# Antibody interface changes against a bacterial MoaD/ThiS family protein

The site on this bacterial MoaD/ThiS family protein poses a mixed chemical problem. Exposed aromatic and aliphatic side chains lie close to lysines, arginines and glutamates, so an antibody must cover nonpolar surface while finding partners for the charges beside it. All structures and binding changes described here are computational predictions rather than experimental observations.

Target sequence: MQIEIKLFTQLKQYLPDPALVGSSRLLEIAEPATVKDVFKKLGIPLEMPKVIMINERQGAMDDELAANDRLTIFPSVGGG

Starting antibody Fv: VH: EVQLVESGGGLVQPGGSLRLSCAASGFTISLYYMSWVRQAPGKGLEWVATIDSYRGSIYYLDSVKGRFTISRDSSKNTLYLQMNSLRAEDTAVYYCAPLYHDELNYWGQGTLVTVSS VL: DIQMTQSPSSLSASVGDRVTITCKASQNIRYSFAWYQQKPGKAPKTLIYLVYLLQTGVPSRFSGSGSGTDFTLTISSLQPEDFATYFCLQSYSSSPTFGQGTKVEIK

Numbering is sequential along each chain. Antibody residues carry the label VH or VL, and unlabelled residues belong to the target. Each candidate is built on and compared with the working design, the best one so far.

## VH Tyr54→His and VL Tyr52→Thr

VH Tyr54, in CDR-H2, rests against Ile3, Glu4, Leu26 and Asn68 and hydrogen-bonds to the Gln2 backbone. VL Tyr52, in CDR-L2, covers Phe74 and Val77 and bonds to the Pro75 backbone. The candidate ranks far worse, and no reliable complex emerges. Both replacements are smaller and probably cover less nonpolar surface.

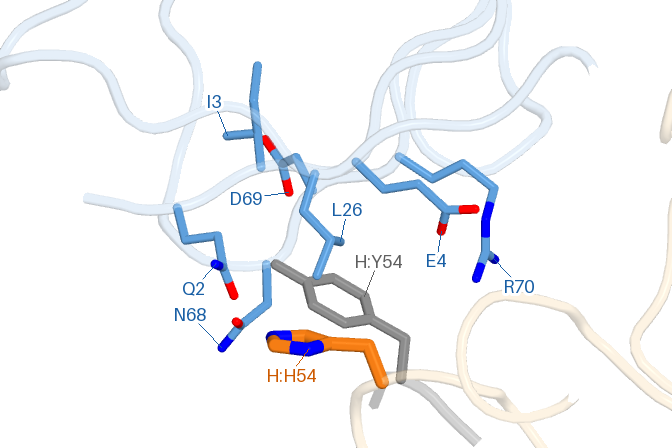
VH Tyr54→His near Gln2, Glu4, Leu26 and Asn68, with the old side chain gray, the new one orange and target residues blue. The close-ups each come from a single predicted structure, whose polar contacts are dashed; only those that persist from model to model count as bonds in the text.

## VH Gly26→Ser/Tyr33→Phe and VL Tyr92→Leu

VH Gly26 grazes Val21. VH Tyr33 in CDR-H1 lies against Arg70 and hydrogen-bonds to it, while VL Tyr92 in CDR-L3 bonds to Arg57. These changes are predicted to diminish binding sharply, leaving the pose uncertain. Losing the hydroxyls that engage the arginines is a plausible cause.

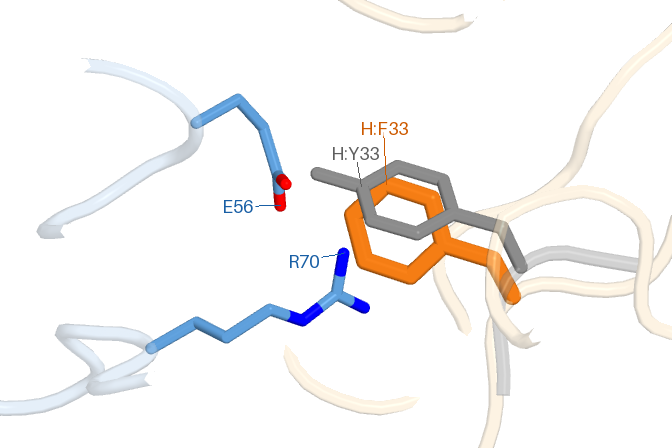
VH Tyr33→Phe beside Glu56 and Arg70.

## VH Leu31→Phe and VL Ser32→His/Tyr52→Ser

VH Leu31 contacts Ser24 and Leu26, VL Ser32 brushes Met53 and Glu56, and VL Tyr52 covers Phe74 and Val77. The candidate comes out behind in the prediction. It binds in a different pose, with VH Phe31 just reaching Phe8 and Thr9, VL His32 skimming Leu20, Ser24 and Arg25, and VL Ser52 lacking a steady partner. The original fit appears to be traded for glancing contacts.

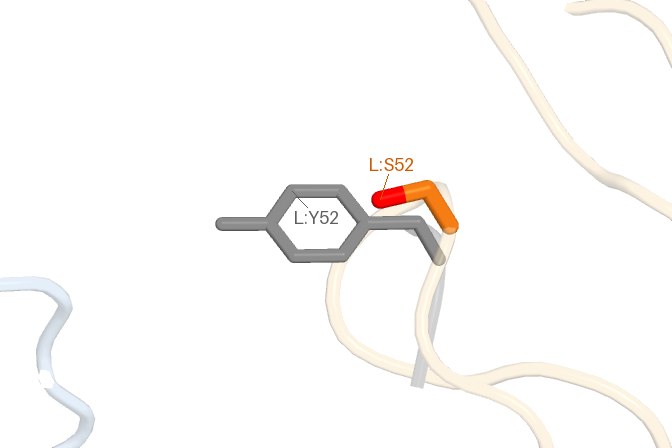
VL Tyr52→Ser, with no target residue near enough to draw.

## VL Tyr49→Met/Tyr52→Phe

The framework residue VL Tyr49 leans on Phe8, and VL Tyr52 combines ring packing with its bond to the Pro75 backbone. This pair underperforms badly in silico and yields no dependable pose. Phenylalanine keeps the ring but not the hydroxyl, and methionine gives up an aromatic contact; either loss could be responsible.

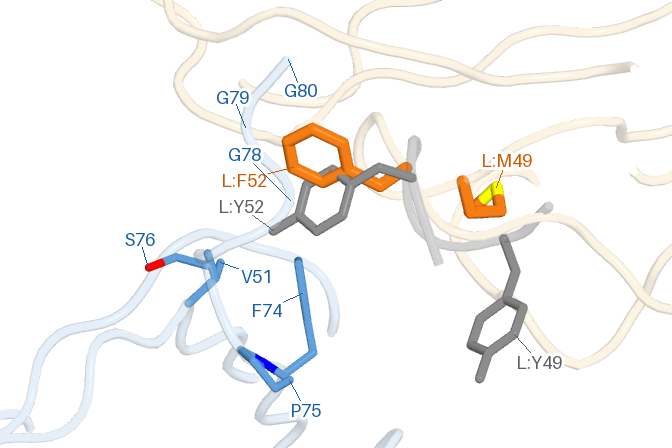
VL Tyr49→Met/Tyr52→Phe near Val51, Phe74, Pro75 and Ser76.

## VH Leu31→Ala and VL Ser32→Asn

VH Leu31 sits against Ser24 and Leu26, whereas VL Ser32 has only marginal contact with Met53 and Glu56. The result ranks much worse, with no convincing placement. Alanine is probably too short to reach Leu26, and asparagine may crowd its neighbours.

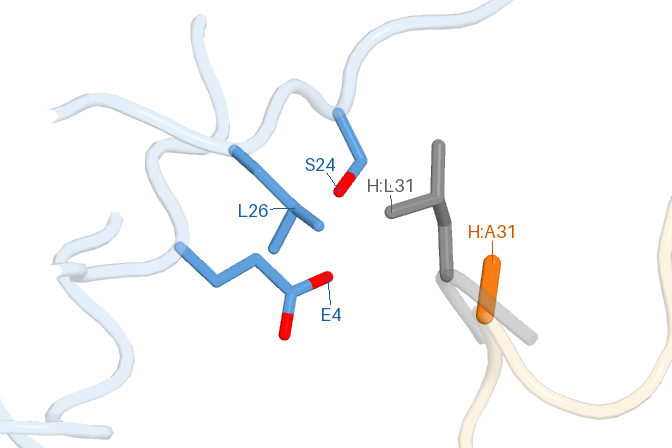
VH Leu31→Ala beside Glu4, Ser24 and Leu26.

## VH Tyr32→Asp and VL Tyr31→Met

VH Tyr32 touches Ser24, and VL Tyr31 in CDR-L1 spans Val51, Met53 and Phe74. The candidate falls far behind in the prediction, and its pose is unresolved. Flexible methionine may cover that hydrophobic patch less well than a ring, although the added charge could also contribute.

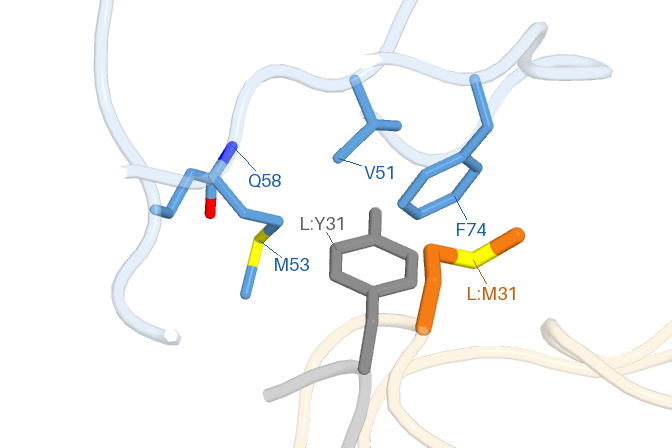
VL Tyr31→Met near Val51, Met53, Gln58 and Phe74.

## VH Tyr54→Gln/Arg55→Val and VL Ser32→Thr

VH Tyr54 lies over Glu4 and Leu26. VH Arg55 hydrogen-bonds to Asn55 but sits near the like charge of Arg70, and VL Ser32 skims Met53 and Glu56. Predicted binding is greatly diminished, and no trustworthy complex forms. Any relief of repulsion seems insufficient to offset losing the ring and the hydrogen bond.

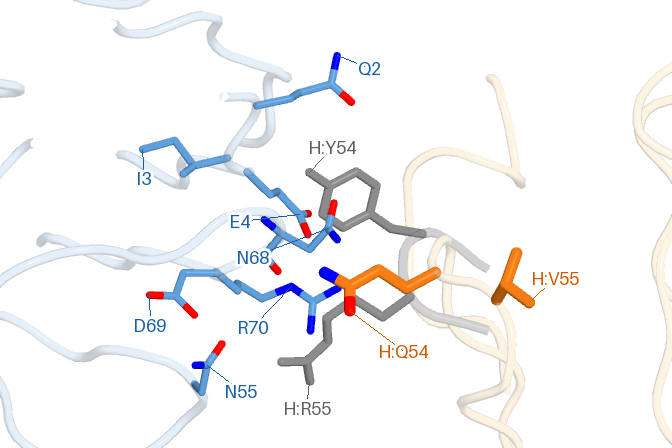
VH Tyr54→Gln/Arg55→Val near Glu4, Asn55, Asn68 and Arg70.

## VH Gly26→Val/Leu31→Gln/Glu103→Leu

VH Gly26 borders Val21, and VH Leu31 meets Ser24 and Leu26. VH Glu103, in CDR-H3, forms a salt bridge with Lys12 and a hydrogen bond to Ser23. The candidate ranks far worse and cannot be placed reliably. Leucine can make neither polar interaction, a likely cost, though the other changes may share the blame.

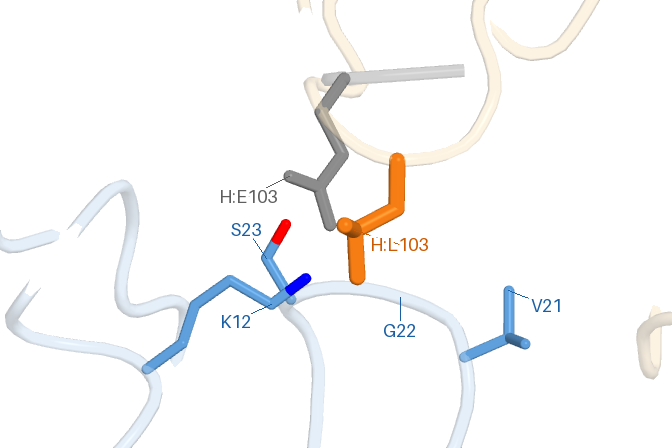
VH Glu103→Leu beside Lys12, Val21, Gly22 and Ser23.

## VH Ser53→Asn/Tyr54→Phe and VL Arg30→His

Neither VH Ser53 nor VL Arg30 has a steady target contact, while VH Tyr54 reaches from the Gln2 backbone to Leu26 and Asn68. The candidate comes out far ahead in the prediction and becomes the working design.

VH Phe54 keeps the packing on Glu4 and Leu26, suggesting that the hydroxyl is dispensable here, and VH Asn53 stays off the target. VL His30 now lies against Arg57 and bonds to the Gln58 backbone. Those new contacts and the removal of a positive charge near Arg57 may explain the gain, but no change is tested alone.

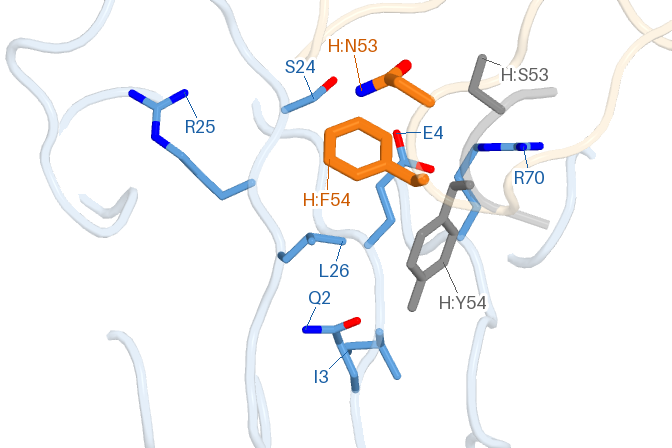
VH Ser53→Asn/Tyr54→Phe near Glu4, Ser24, Leu26 and Arg70.

## VH Phe54→Trp/Leu104→Arg

VH Phe54 rests on Glu4 and Leu26, and VH Leu104 lightly touches Val21. This pair underperforms the working design in silico. VH Trp54 spreads onto Gln2, Ile3, Asn68 and Arg70 and bonds to the Asn68 backbone, while VH Tyr100 gains packing on Lys6. VH Arg104 forms a salt bridge with Glu4 but approaches Lys6. That repulsion may outweigh the added contacts, which otherwise do not explain the loss.

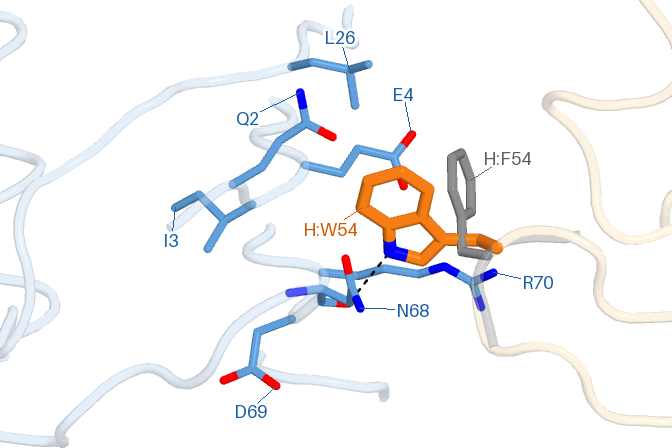
VH Phe54→Trp near Gln2, Glu4, Leu26, Asn68 and Arg70.

## VH Tyr33→Val/Arg55→Leu

In the working design, VH Tyr33 packs against and hydrogen-bonds to Glu4 and Arg70, and VH Arg55 bonds to Asn55 and the Asn68 backbone. The candidate ranks much worse, without a credible pose. Aliphatic side chains probably leave this polar region short of partners.

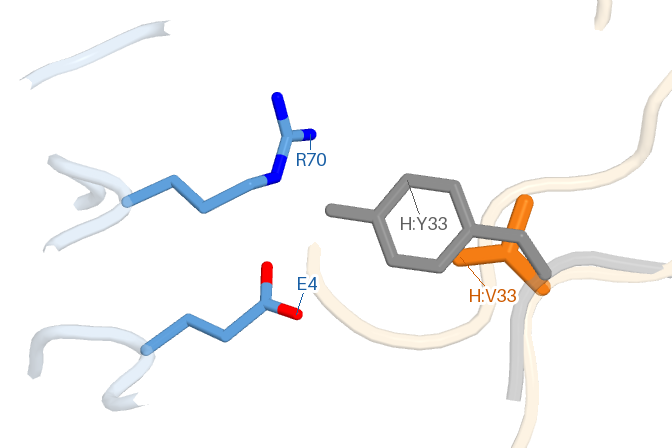
VH Tyr33→Val beside Glu4 and Arg70.

## VH Tyr33→His/His101→Pro

VH Tyr33 engages Glu4 and Arg70, while VH His101 in CDR-H3 has no steady partner at this stage. The changes are predicted to boost binding and are carried forward. VH His33 only brushes Arg70, and VH Pro101 just reaches Lys6 and Phe8, so contacts do not account for the gain. Proline may stiffen the loop, and histidine, unlike phenylalanine or valine, can still hydrogen-bond.

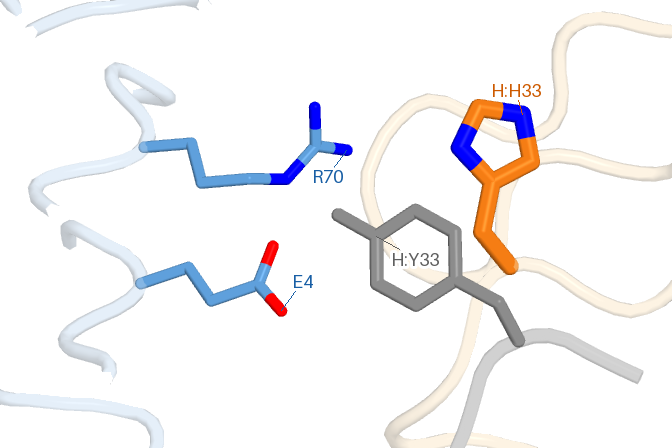
VH Tyr33→His beside Glu4 and Arg70.

## VH Leu104→Ala and VL Leu53→Tyr

VH Leu104 grazes Val21, and VL Leu53 in CDR-L2 sits against Thr9 and Phe74. The candidate lands far behind in the prediction. VH Ala104 loses touch with the target, while VL Tyr53 extends to Val77 and bonds to the Pro75 backbone. VH Phe27 gains packing on Val21 and VH Arg55 on Asn68, but VL Tyr52 loses its bond to Pro75 and VH Glu103 its packing on Lys12. The new tyrosine may compete with its neighbour, and alanine may support CDR-H3 less well.

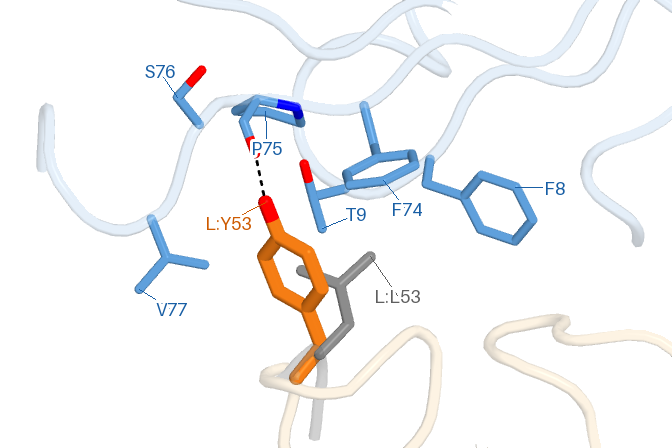
VL Leu53→Tyr near Thr9, Phe74, Pro75 and Val77.

## VL Ser32→Lys/Tyr52→Lys

VL Ser32 lies at the edge of Met53 and Glu56, and VL Tyr52 covers Phe74, Ser76 and Val77 while bonding to the Pro75 backbone. The pair underperforms heavily in silico, and no clear pose remains. Lysine probably suits the largely nonpolar surface around Phe74 poorly.

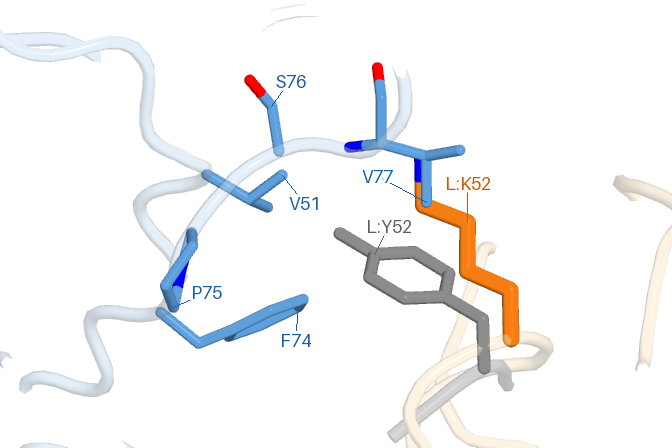
VL Tyr52→Lys near Phe74, Pro75, Ser76 and Val77.

## VH Tyr32→Leu/Glu103→Asp

VH Tyr32 now rests on Gly22, and VH Glu103 contacts Gly22 and Lys12, forming a salt bridge with the latter. The candidate ranks better and becomes the working design. VH Leu32 has no steady target contact. VH Asp103 keeps the packing and salt bridge and adds a bond to the Ser23 backbone, while VH Asp102 gains a hydrogen bond to Ser23. The shorter acid may seat CDR-H3 more snugly, though its effect is not isolated.

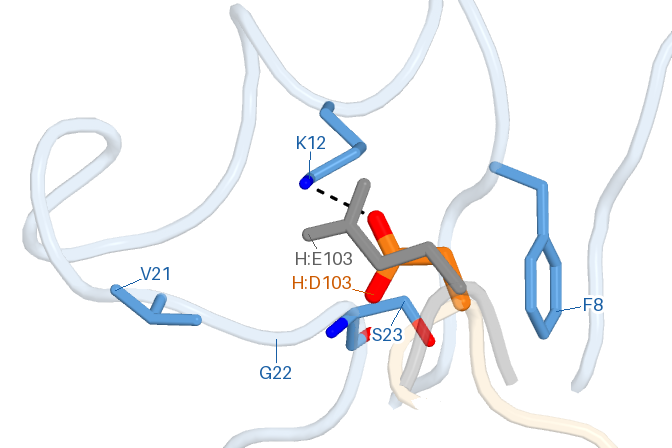
VH Glu103→Asp near Lys12, Gly22 and Ser23.

## The resulting design

The best design overall carries VH Tyr32→Leu/Tyr33→His/Ser53→Asn/Tyr54→Phe/His101→Pro/Glu103→Asp and VL Arg30→His. It ranks far better than the start, and its interface is predicted with confidence.

Final sequence: VH: EVQLVESGGGLVQPGGSLRLSCAASGFTISLLHMSWVRQAPGKGLEWVATIDNFRGSIYYLDSVKGRFTISRDSSKNTLYLQMNSLRAEDTAVYYCAPLYPDDLNYWGQGTLVTVSS VL: DIQMTQSPSSLSASVGDRVTITCKASQNIHYSFAWYQQKPGKAPKTLIYLVYLLQTGVPSRFSGSGSGTDFTLTISSLQPEDFATYFCLQSYSSSPTFGQGTKVEIK

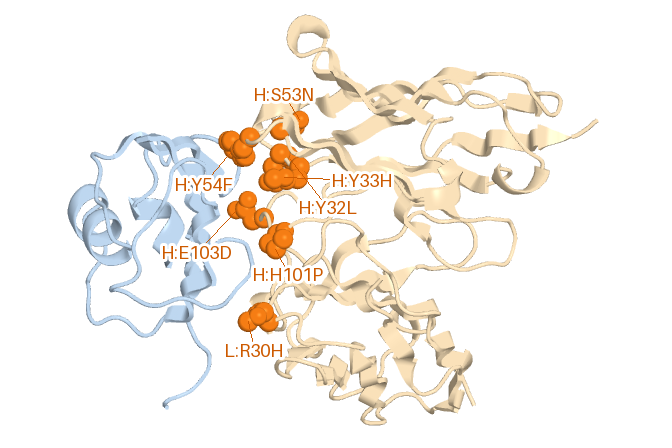
The whole final complex, with the target pale blue, the antibody pale orange and side chains that differ from the start as orange spheres.

## What this target wants from a binder

On the nonpolar surface formed by Phe8, Val51, Met53, Phe74 and Val77, the predictions favor tyrosines at VL 31, 49 and 52 and leucines at VL 50 and 53. Every candidate replacing VL Tyr52 falls behind, consistent with a need for both its ring and its hydroxyl. At VH 54, a phenylalanine ring suffices against Glu4 and Leu26.

On the charged surface, they favor acids: VH Asp52 for Arg70, VH Asp102 for Lys6 and VH Asp103 for Lys12, with the CDR-H3 pair also bonding to Ser23. Hydrogen-bonding side chains complete the modelled interface, with VH His33 at Arg70, VH Arg55 at Asn55 and Asn68, and VL His30 and VL Tyr92 around Arg57.

The predictions argue against making these polar partners nonpolar, placing positive charge near Lys6, enlarging VL Ser32, or replacing VH Gly26, Leu31 or Leu104. Extra contacts alone do not ensure a better rank. Because every candidate combines changes, each single-position preference remains an inference.